The target is the bacterial putative hemin import ATP-binding protein HrtA.

Target sequence: MKNVLVCRGITKSYGSGDLVEQVLKRVDLEFSQGQASVLVGPSGSGKTTLLSILGCLLAPSNGELLVENNPVNFSDKSSLTEVRRQKLGFIFQQAQLLPFLTIDDNLSVIGRNAGMAQPDIDQRVNMLLDRLQLQPLRHKYPSQLSGGQRQRVAIARALLHRPSIVLADEPTAALDWNTGKTVVELLLEQARIENAVLVVVTHDTRMLPLFDRILSIADGLLVERQQTAATENTFYTETNLDHPPGF

Starting binder sequence: MELDDFDTSDLSPKILKTLEEALELYKKAREDGDPVVEELVRAFLEWFKEEIEKRKEAKKLNQ

Predicted starting complex, target first:
Amino acid sequence: MKNVLVCRGITKSYGSGDLVEQVLKRVDLEFSQGQASVLVGPSGSGKTTLLSILGCLLAPSNGELLVENNPVNFSDKSSLTEVRRQKLGFIFQQAQLLPFLTIDDNLSVIGRNAGMAQPDIDQRVNMLLDRLQLQPLRHKYPSQLSGGQRQRVAIARALLHRPSIVLADEPTAALDWNTGKTVVELLLEQARIENAVLVVVTHDTRMLPLFDRILSIADGLLVERQQTAATENTFYTETNLDHPPGF
Amino acid sequence: MELDDFDTSDLSPKILKTLEEALELYKKAREDGDPVVEELVRAFLEWFKEEIEKRKEAKKLNQ
């Protein structure tokens, strides 16, 4: 079993003196390739802060983040950019597609940003458009798509450069339940195909059973919830399987 | 990165509008502190600048 994303003693505080607010109090956490985790908690609990640190978008106050066994240097902006460019895929509540580009060009930009050769980009774009049933939309602009369609494109975009880690922040918050569930199921399926770490932040507890791990955060403290009673373990790990669990 | 960084003299109105929209989004991403969108738009703008220069050189060679 290989841990791709590791938090060691991560904290985050804002302010100074009497006005200090400690948003993350101590996070020790590991994510393995092919593992899908959901992070839940009330508003202000620190879940978005943690996701931002995992995404190299926000420096922790203390502690260490490792990506593929390499410590992330939060003091070096170009190093952070390279980690995001090569190792991370992002999905946001609003898809944030580039509105002046067609769908296939929105995907291609990721490949060019990652330094992929153009033939590899073309082949990858075509494959992901097929897998996400987006081929009829490839020459359209984002404004011509529904919210659910835009999020499916965002999934393809997040995977284009073959990241080891995919992070999604409230990916269905702007969608009705049926559309949102379909989007999350597609995201889970695609992350498994790619053998990527997937971390999804959501407030929708109806989504929890879809994930391998449920992580709860409250008052800056993280707790992993078990799917079953202590005497029944339905969690699969790479050490217990020749193949991933049946989905 | 700003409009003045580009040779806009031969751009069609559609292409110029695209460039202006990209620059506006770049500014907004920087203001919002959104490095993911900022990095992608920057990558597009750098590519776009190179493509303008390449096409102008190709046009000279076909004369």

Every structure and outcome here is a computer prediction, and nothing has been measured in the lab.

## Design 1: F44L

With F44L, the binder is predicted to bind more weakly than the parent sequence, meaning the best design so far. Phe44, in the binder's second helix, rests against target Phe100 and Leu101. Leucine keeps Phe100 but loses Leu101, and a new contact between binder Glu21 and target Phe100 does not compensate. The aromatic ring probably covers this hydrophobic loop better than the smaller side chain can, and Phe44 stays.

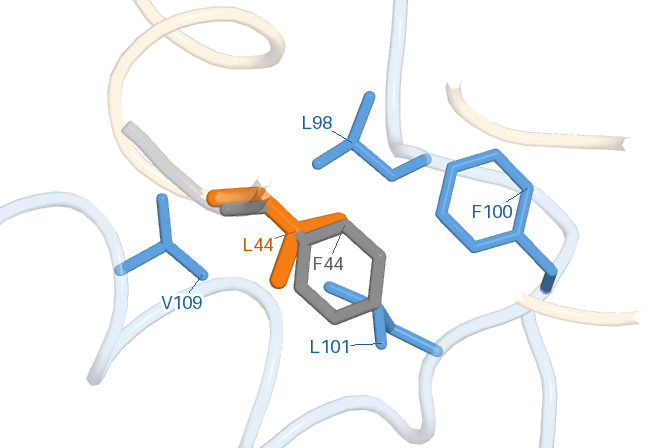
F44L, with the old side chain in gray, the new one in orange and target Leu98, Phe100, Leu101 and Val109 in blue. In every panel, a dashed line is a polar contact in that particular model; the text follows the consensus of the predictions, so the two can differ.

## Design 2: V41D

The model says V41D greatly weakens the interface with the target. Binder Val41, in the second helix, only grazes target Leu98 and Phe100, yet with aspartate there the binder cannot be placed reliably. A likely cause is the cost of putting a charge beside nonpolar side chains that offer it no partner. The mutation is dropped.

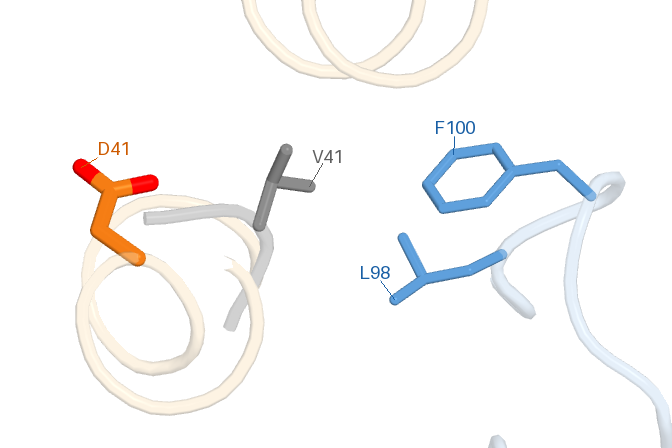
V41D beside target Leu98 and Phe100.

## Design 3: A22S

If A22S is made, binding to the target is expected to be poorer. Ala22, in the binder's first helix, lies against target Phe100, and the serine variant yields no dependable bound structure. Serine adds little bulk, which suggests that its polar hydroxyl suits the aromatic ring less well than a plain methyl group does. Ala22 is retained.

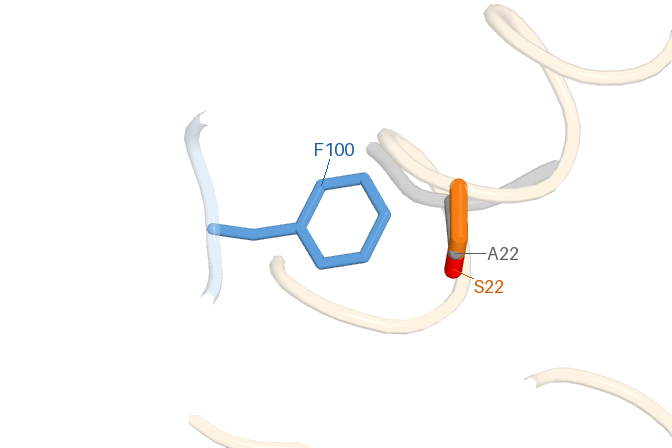
A22S next to target Phe100.

## Design 4: E39R

As far as predicted binding goes, E39R is highly detrimental. Glu39, in the binder's second helix, touches and hydrogen-bonds to target Thr81 and forms a salt bridge with target Arg84. With arginine, the arrangement of the complex becomes uncertain. Reversing the charge plausibly turns attraction to Arg84 into repulsion, and the parent sequence stands.

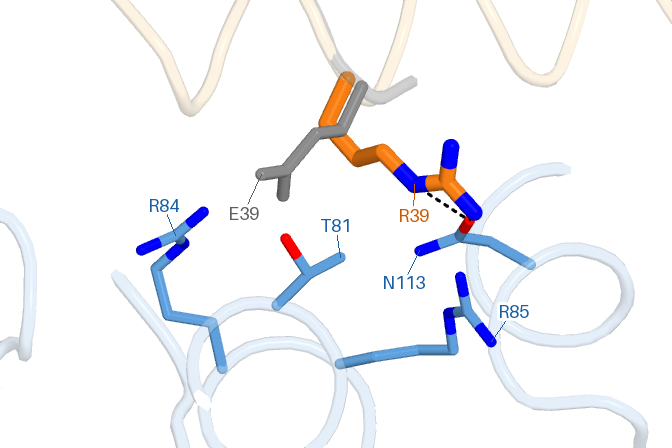
E39R among target Thr81, Arg84, Arg85 and Asn113.

## Design 5: E39D

The E39D variant has about the same predicted affinity as the parent sequence. The shorter aspartate gives up the hydrogen bond and packing with target Thr81 but preserves the salt bridge to target Arg84. Taken with E39R, this suggests that the negative charge matters more than reaching Thr81. With nothing gained, the binder keeps Glu39.

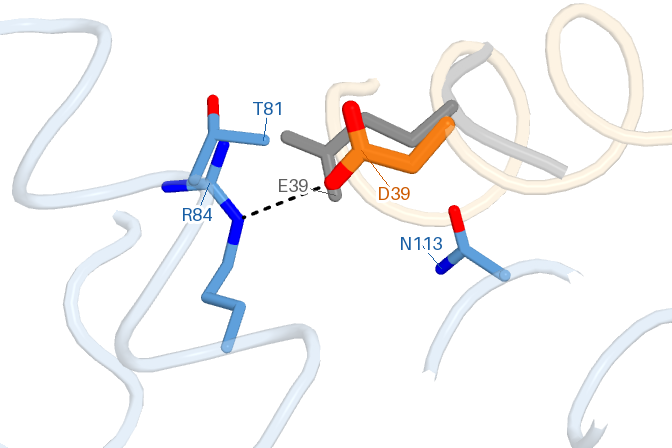
E39D with target Thr81, Arg84 and Asn113.

## Design 6: E21G

The binder carrying E21G is computed to bind more weakly than the parent sequence. Its Glu21, in the first helix, makes only glancing contact with target Phe100, and the glycine variant has no trustworthy placement to compare. Glycine may loosen the helix, or the light contact may matter more than it appears to. The contacts do not settle which, and Glu21 stays.

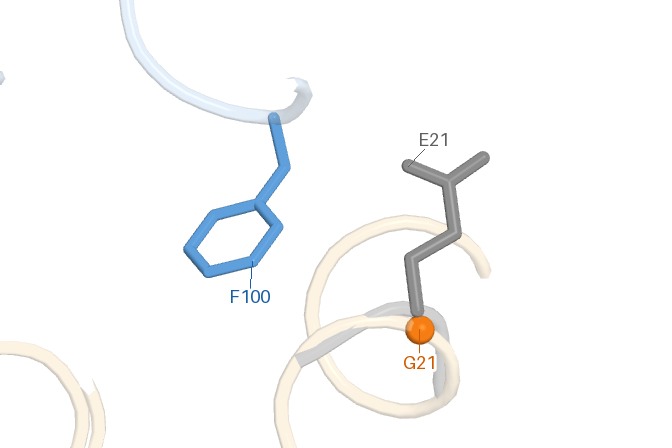
E21G near target Phe100.

## Design 7: A22M

According to the model, A22M severely weakens the interface. Where binder Ala22 fits against target Phe100, methionine leaves the complex without a reliable structure. Methionine is nonpolar like alanine, so size is the probable difficulty: a long side chain may hold the first helix away from the target. It is not carried forward.

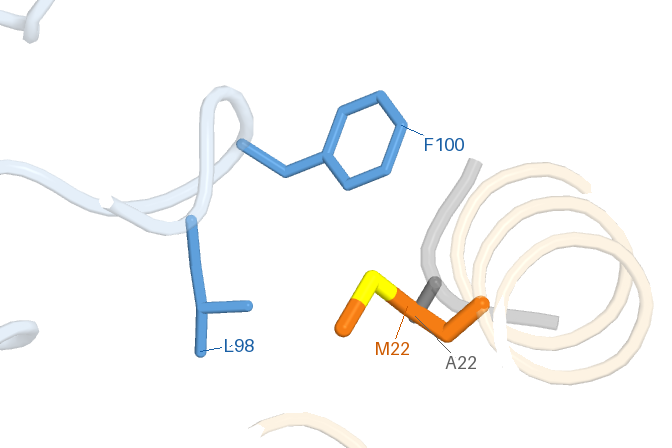
A22M alongside target Leu98 and Phe100.

## Design 8: A22Y

If A22Y is made, binding is predicted to be much poorer. Tyrosine could in principle stack on target Phe100, the ring that binder Ala22 touches, but no convincing complex emerges. Together, serine, methionine and tyrosine point to a tight spot that needs a side chain both small and nonpolar. Alanine remains.

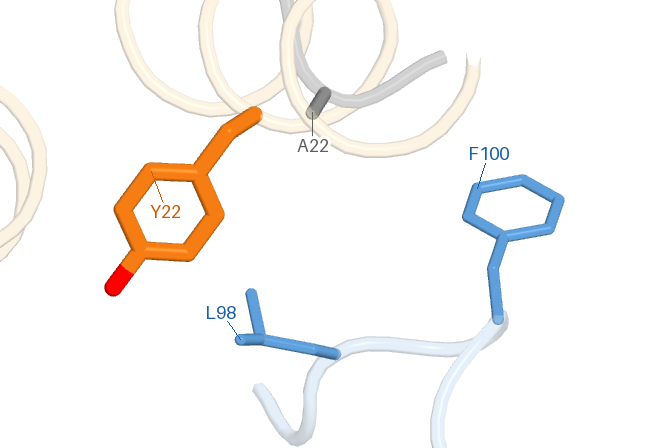
A22Y with target Leu98 and Phe100.

## Design 9: L40D

For modelled binding to the target, L40D is about neutral. Leu40, in the binder's second helix, sits against target Val109 and Ile110. Aspartate loses that packing and forms a salt bridge with target Arg157 instead. The exchange seems roughly even, suggesting a site that can accept polar as well as nonpolar groups. The parent sequence is unchanged.

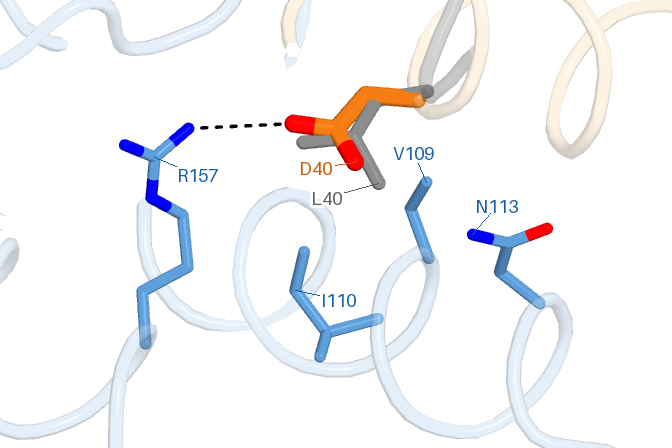
L40D among target Val109, Ile110, Asn113 and Arg157.

## Design 10: L40T

The L40T variant shows a gain in predicted affinity. Binder Thr40 leans on target Leu98, whereas leucine meets target Val109 and Ile110. A compact side chain with both a methyl and a hydroxyl may fit these mixed surroundings better than the larger leucine or the charged aspartate, though the contacts alone do not establish why. L40T enters the parent sequence.

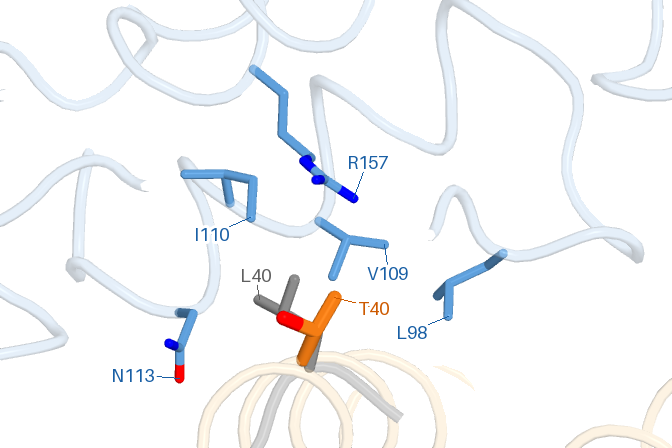
L40T with target Leu98, Val109, Ile110, Asn113 and Arg157.

## Design 11: V37P

The model says V37P leaves the interface about as strong as before. Binder Val37 presses against target Gln96, which proline only brushes. Meanwhile, binder Glu21 gains contact with target Phe100, and binder Leu25 with target Pro99, possibly offsetting the loss. Position 37 is near the start of the second helix, where proline is generally easier to accommodate than in the middle. The parent sequence keeps Val37.

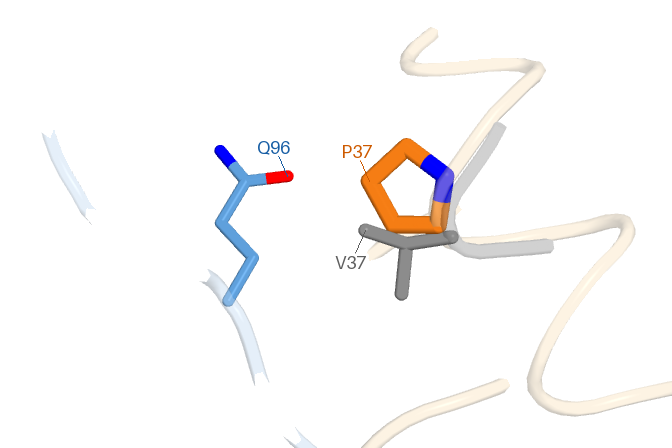
V37P beside target Gln96.

## Design 12: P35Y

If P35Y is made, binding is expected to be poorer. At the start of the binder's second helix, both proline and tyrosine contact target Leu57 and Arg84. The difference appears a turn away, where binder Glu39 loses its salt bridge to Arg84 and its hydrogen bond and packing with target Thr81. The bulky ring may displace Arg84 or shift the helix enough to break these interactions. Tyrosine is not adopted.

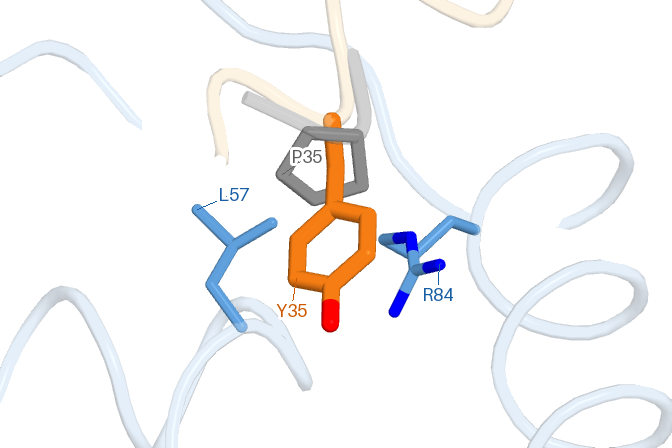
P35Y next to target Leu57 and Arg84.

## Design 13: P35I

As far as predicted binding goes, P35I is beneficial. Isoleucine keeps proline's contacts with target Leu57 and Arg84, and neighbouring binder Val36 now reaches Leu57 too. Unlike tyrosine, it leaves the interactions of binder Glu39 in place. A medium-sized, branched hydrophobic side chain appears to seat this end of the helix without crowding it. P35I joins L40T in the parent sequence.

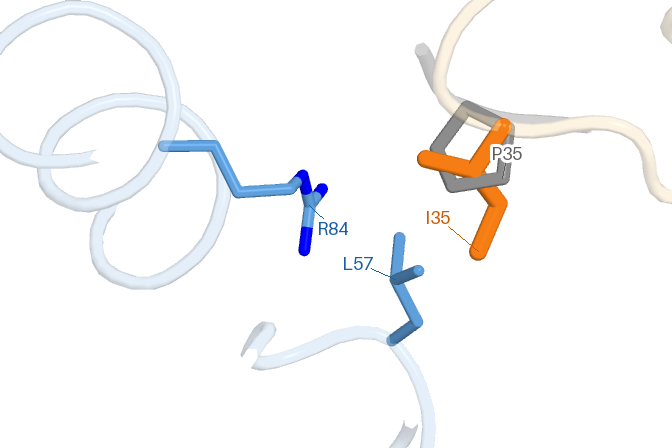
P35I with target Leu57 and Arg84.

## Design 14: A43K

The A43K variant shows a large loss of predicted affinity. Ala43, in the binder's second helix, lies against target Asn113, and with lysine the model cannot settle on a bound arrangement. There is probably too little room for a long side chain against this target helix, and positive charge near the target's arginines may add to the cost. Ala43 is kept.

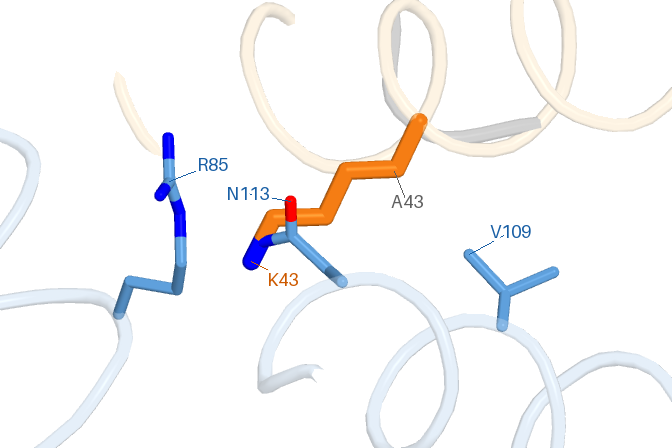
A43K laid onto the parent sequence's pose, with target Arg85, Val109 and Asn113.

## Design 15: I15K

With I15K, the binder is predicted to bind more strongly than the parent sequence. Neither isoleucine nor lysine at this first-helix position makes a consistent contact with the target, and the changes appear in the second helix. Binder Trp47 gains packing against target Ser108 and Val109, and binder Glu50 forms a salt bridge with target Arg112, while binder Glu39 loses its packing against target Thr81. The effect seems indirect, perhaps through how the binder's helices sit together, but the contacts do not reveal the cause. I15K is carried forward with P35I+L40T.

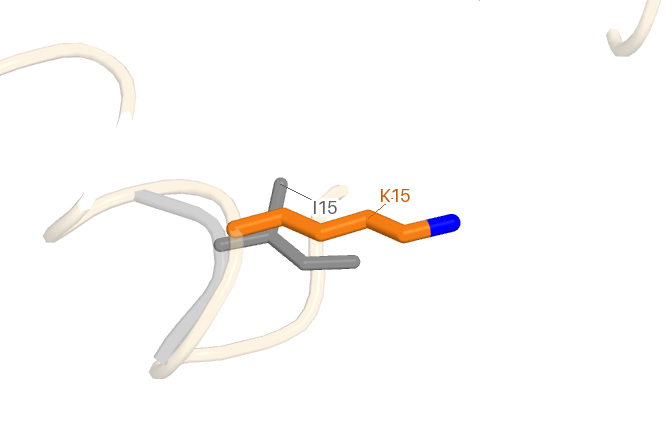
I15K, with no target residue close enough to be drawn.

## Design 16: A43I

The model says A43I greatly weakens the interface. Isoleucine keeps alanine's contact with target Asn113 and adds target Val109, but binder Ile35 loses target Arg84 and binder Trp47 loses target Ser108. The extra bulk may prop the second helix away from the target, sacrificing contacts on either side for a local one. Since lysine also fares badly here, size is the simplest shared explanation. Ala43 stays.

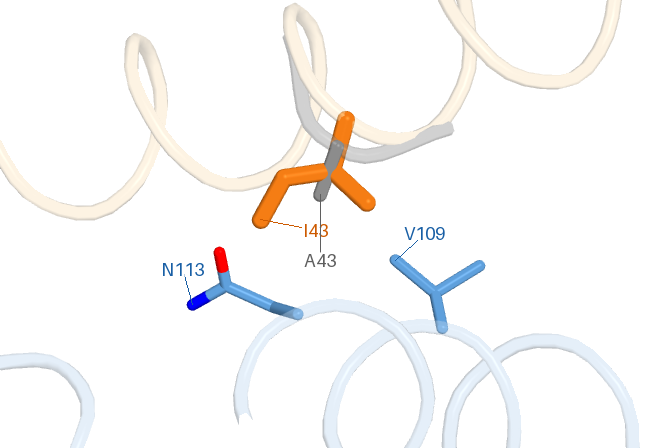
A43I beside target Val109 and Asn113.

## The resulting binder

The best design overall carries I15K+P35I+L40T. It is predicted to bind far better than the starting design, and its interface is modelled with confidence.

Final binder sequence: MELDDFDTSDLSPKKLKTLEEALELYKKAREDGDIVVEETVRAFLEWFKEEIEKRKEAKKLNQ

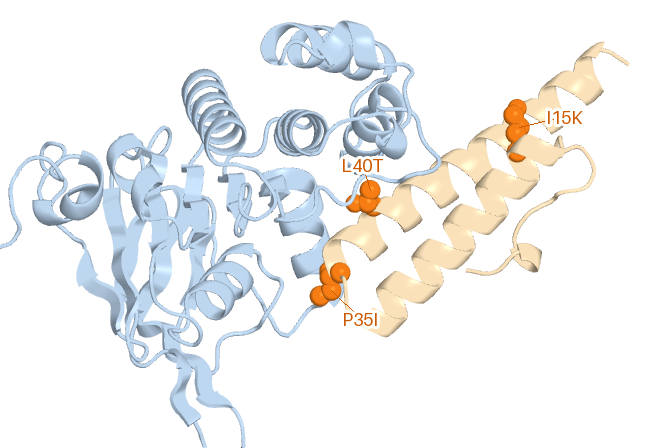
The whole final complex, with the target in pale blue, the binder in pale orange and the side chains of I15K+P35I+L40T as orange spheres.

## What HrtA wants from a binder

The predictions favor close, largely nonpolar packing around target Phe100, supplied by binder Thr18, Glu21, Ala22, Leu25 and Phe44. Position 22 does best small and nonpolar, and position 44 does better with phenylalanine, which also reaches target Leu101 and Val109, than with leucine.

Near the start of the binder's second helix, they favor a branched hydrophobic residue at 35, beside Val36, which covers target Leu57, Phe90 and Phe92. Either acidic side chain at binder position 39 can pair with target Arg84. Binder Asp34 hydrogen-bonds to target Gln96, and binder Val37 touches the same residue, though proline is tolerated in its place. Farther along the binder, threonine is the best of the residues tried at 40, against target Leu98, and alanine at 43, against target Asn113. Binder Trp47 lies on target Ser108, Val109 and Arg112, and binder Glu50 pairs with that arginine, although neither is tested by mutation. Away from the interface, lysine is preferred to isoleucine at binder position 15.

The predictions argue most strongly against bulk at binder positions 22 and 43, a positive charge at 39 and aspartate at 41. They also disfavor glycine at 21, serine at 22 and tyrosine at 35.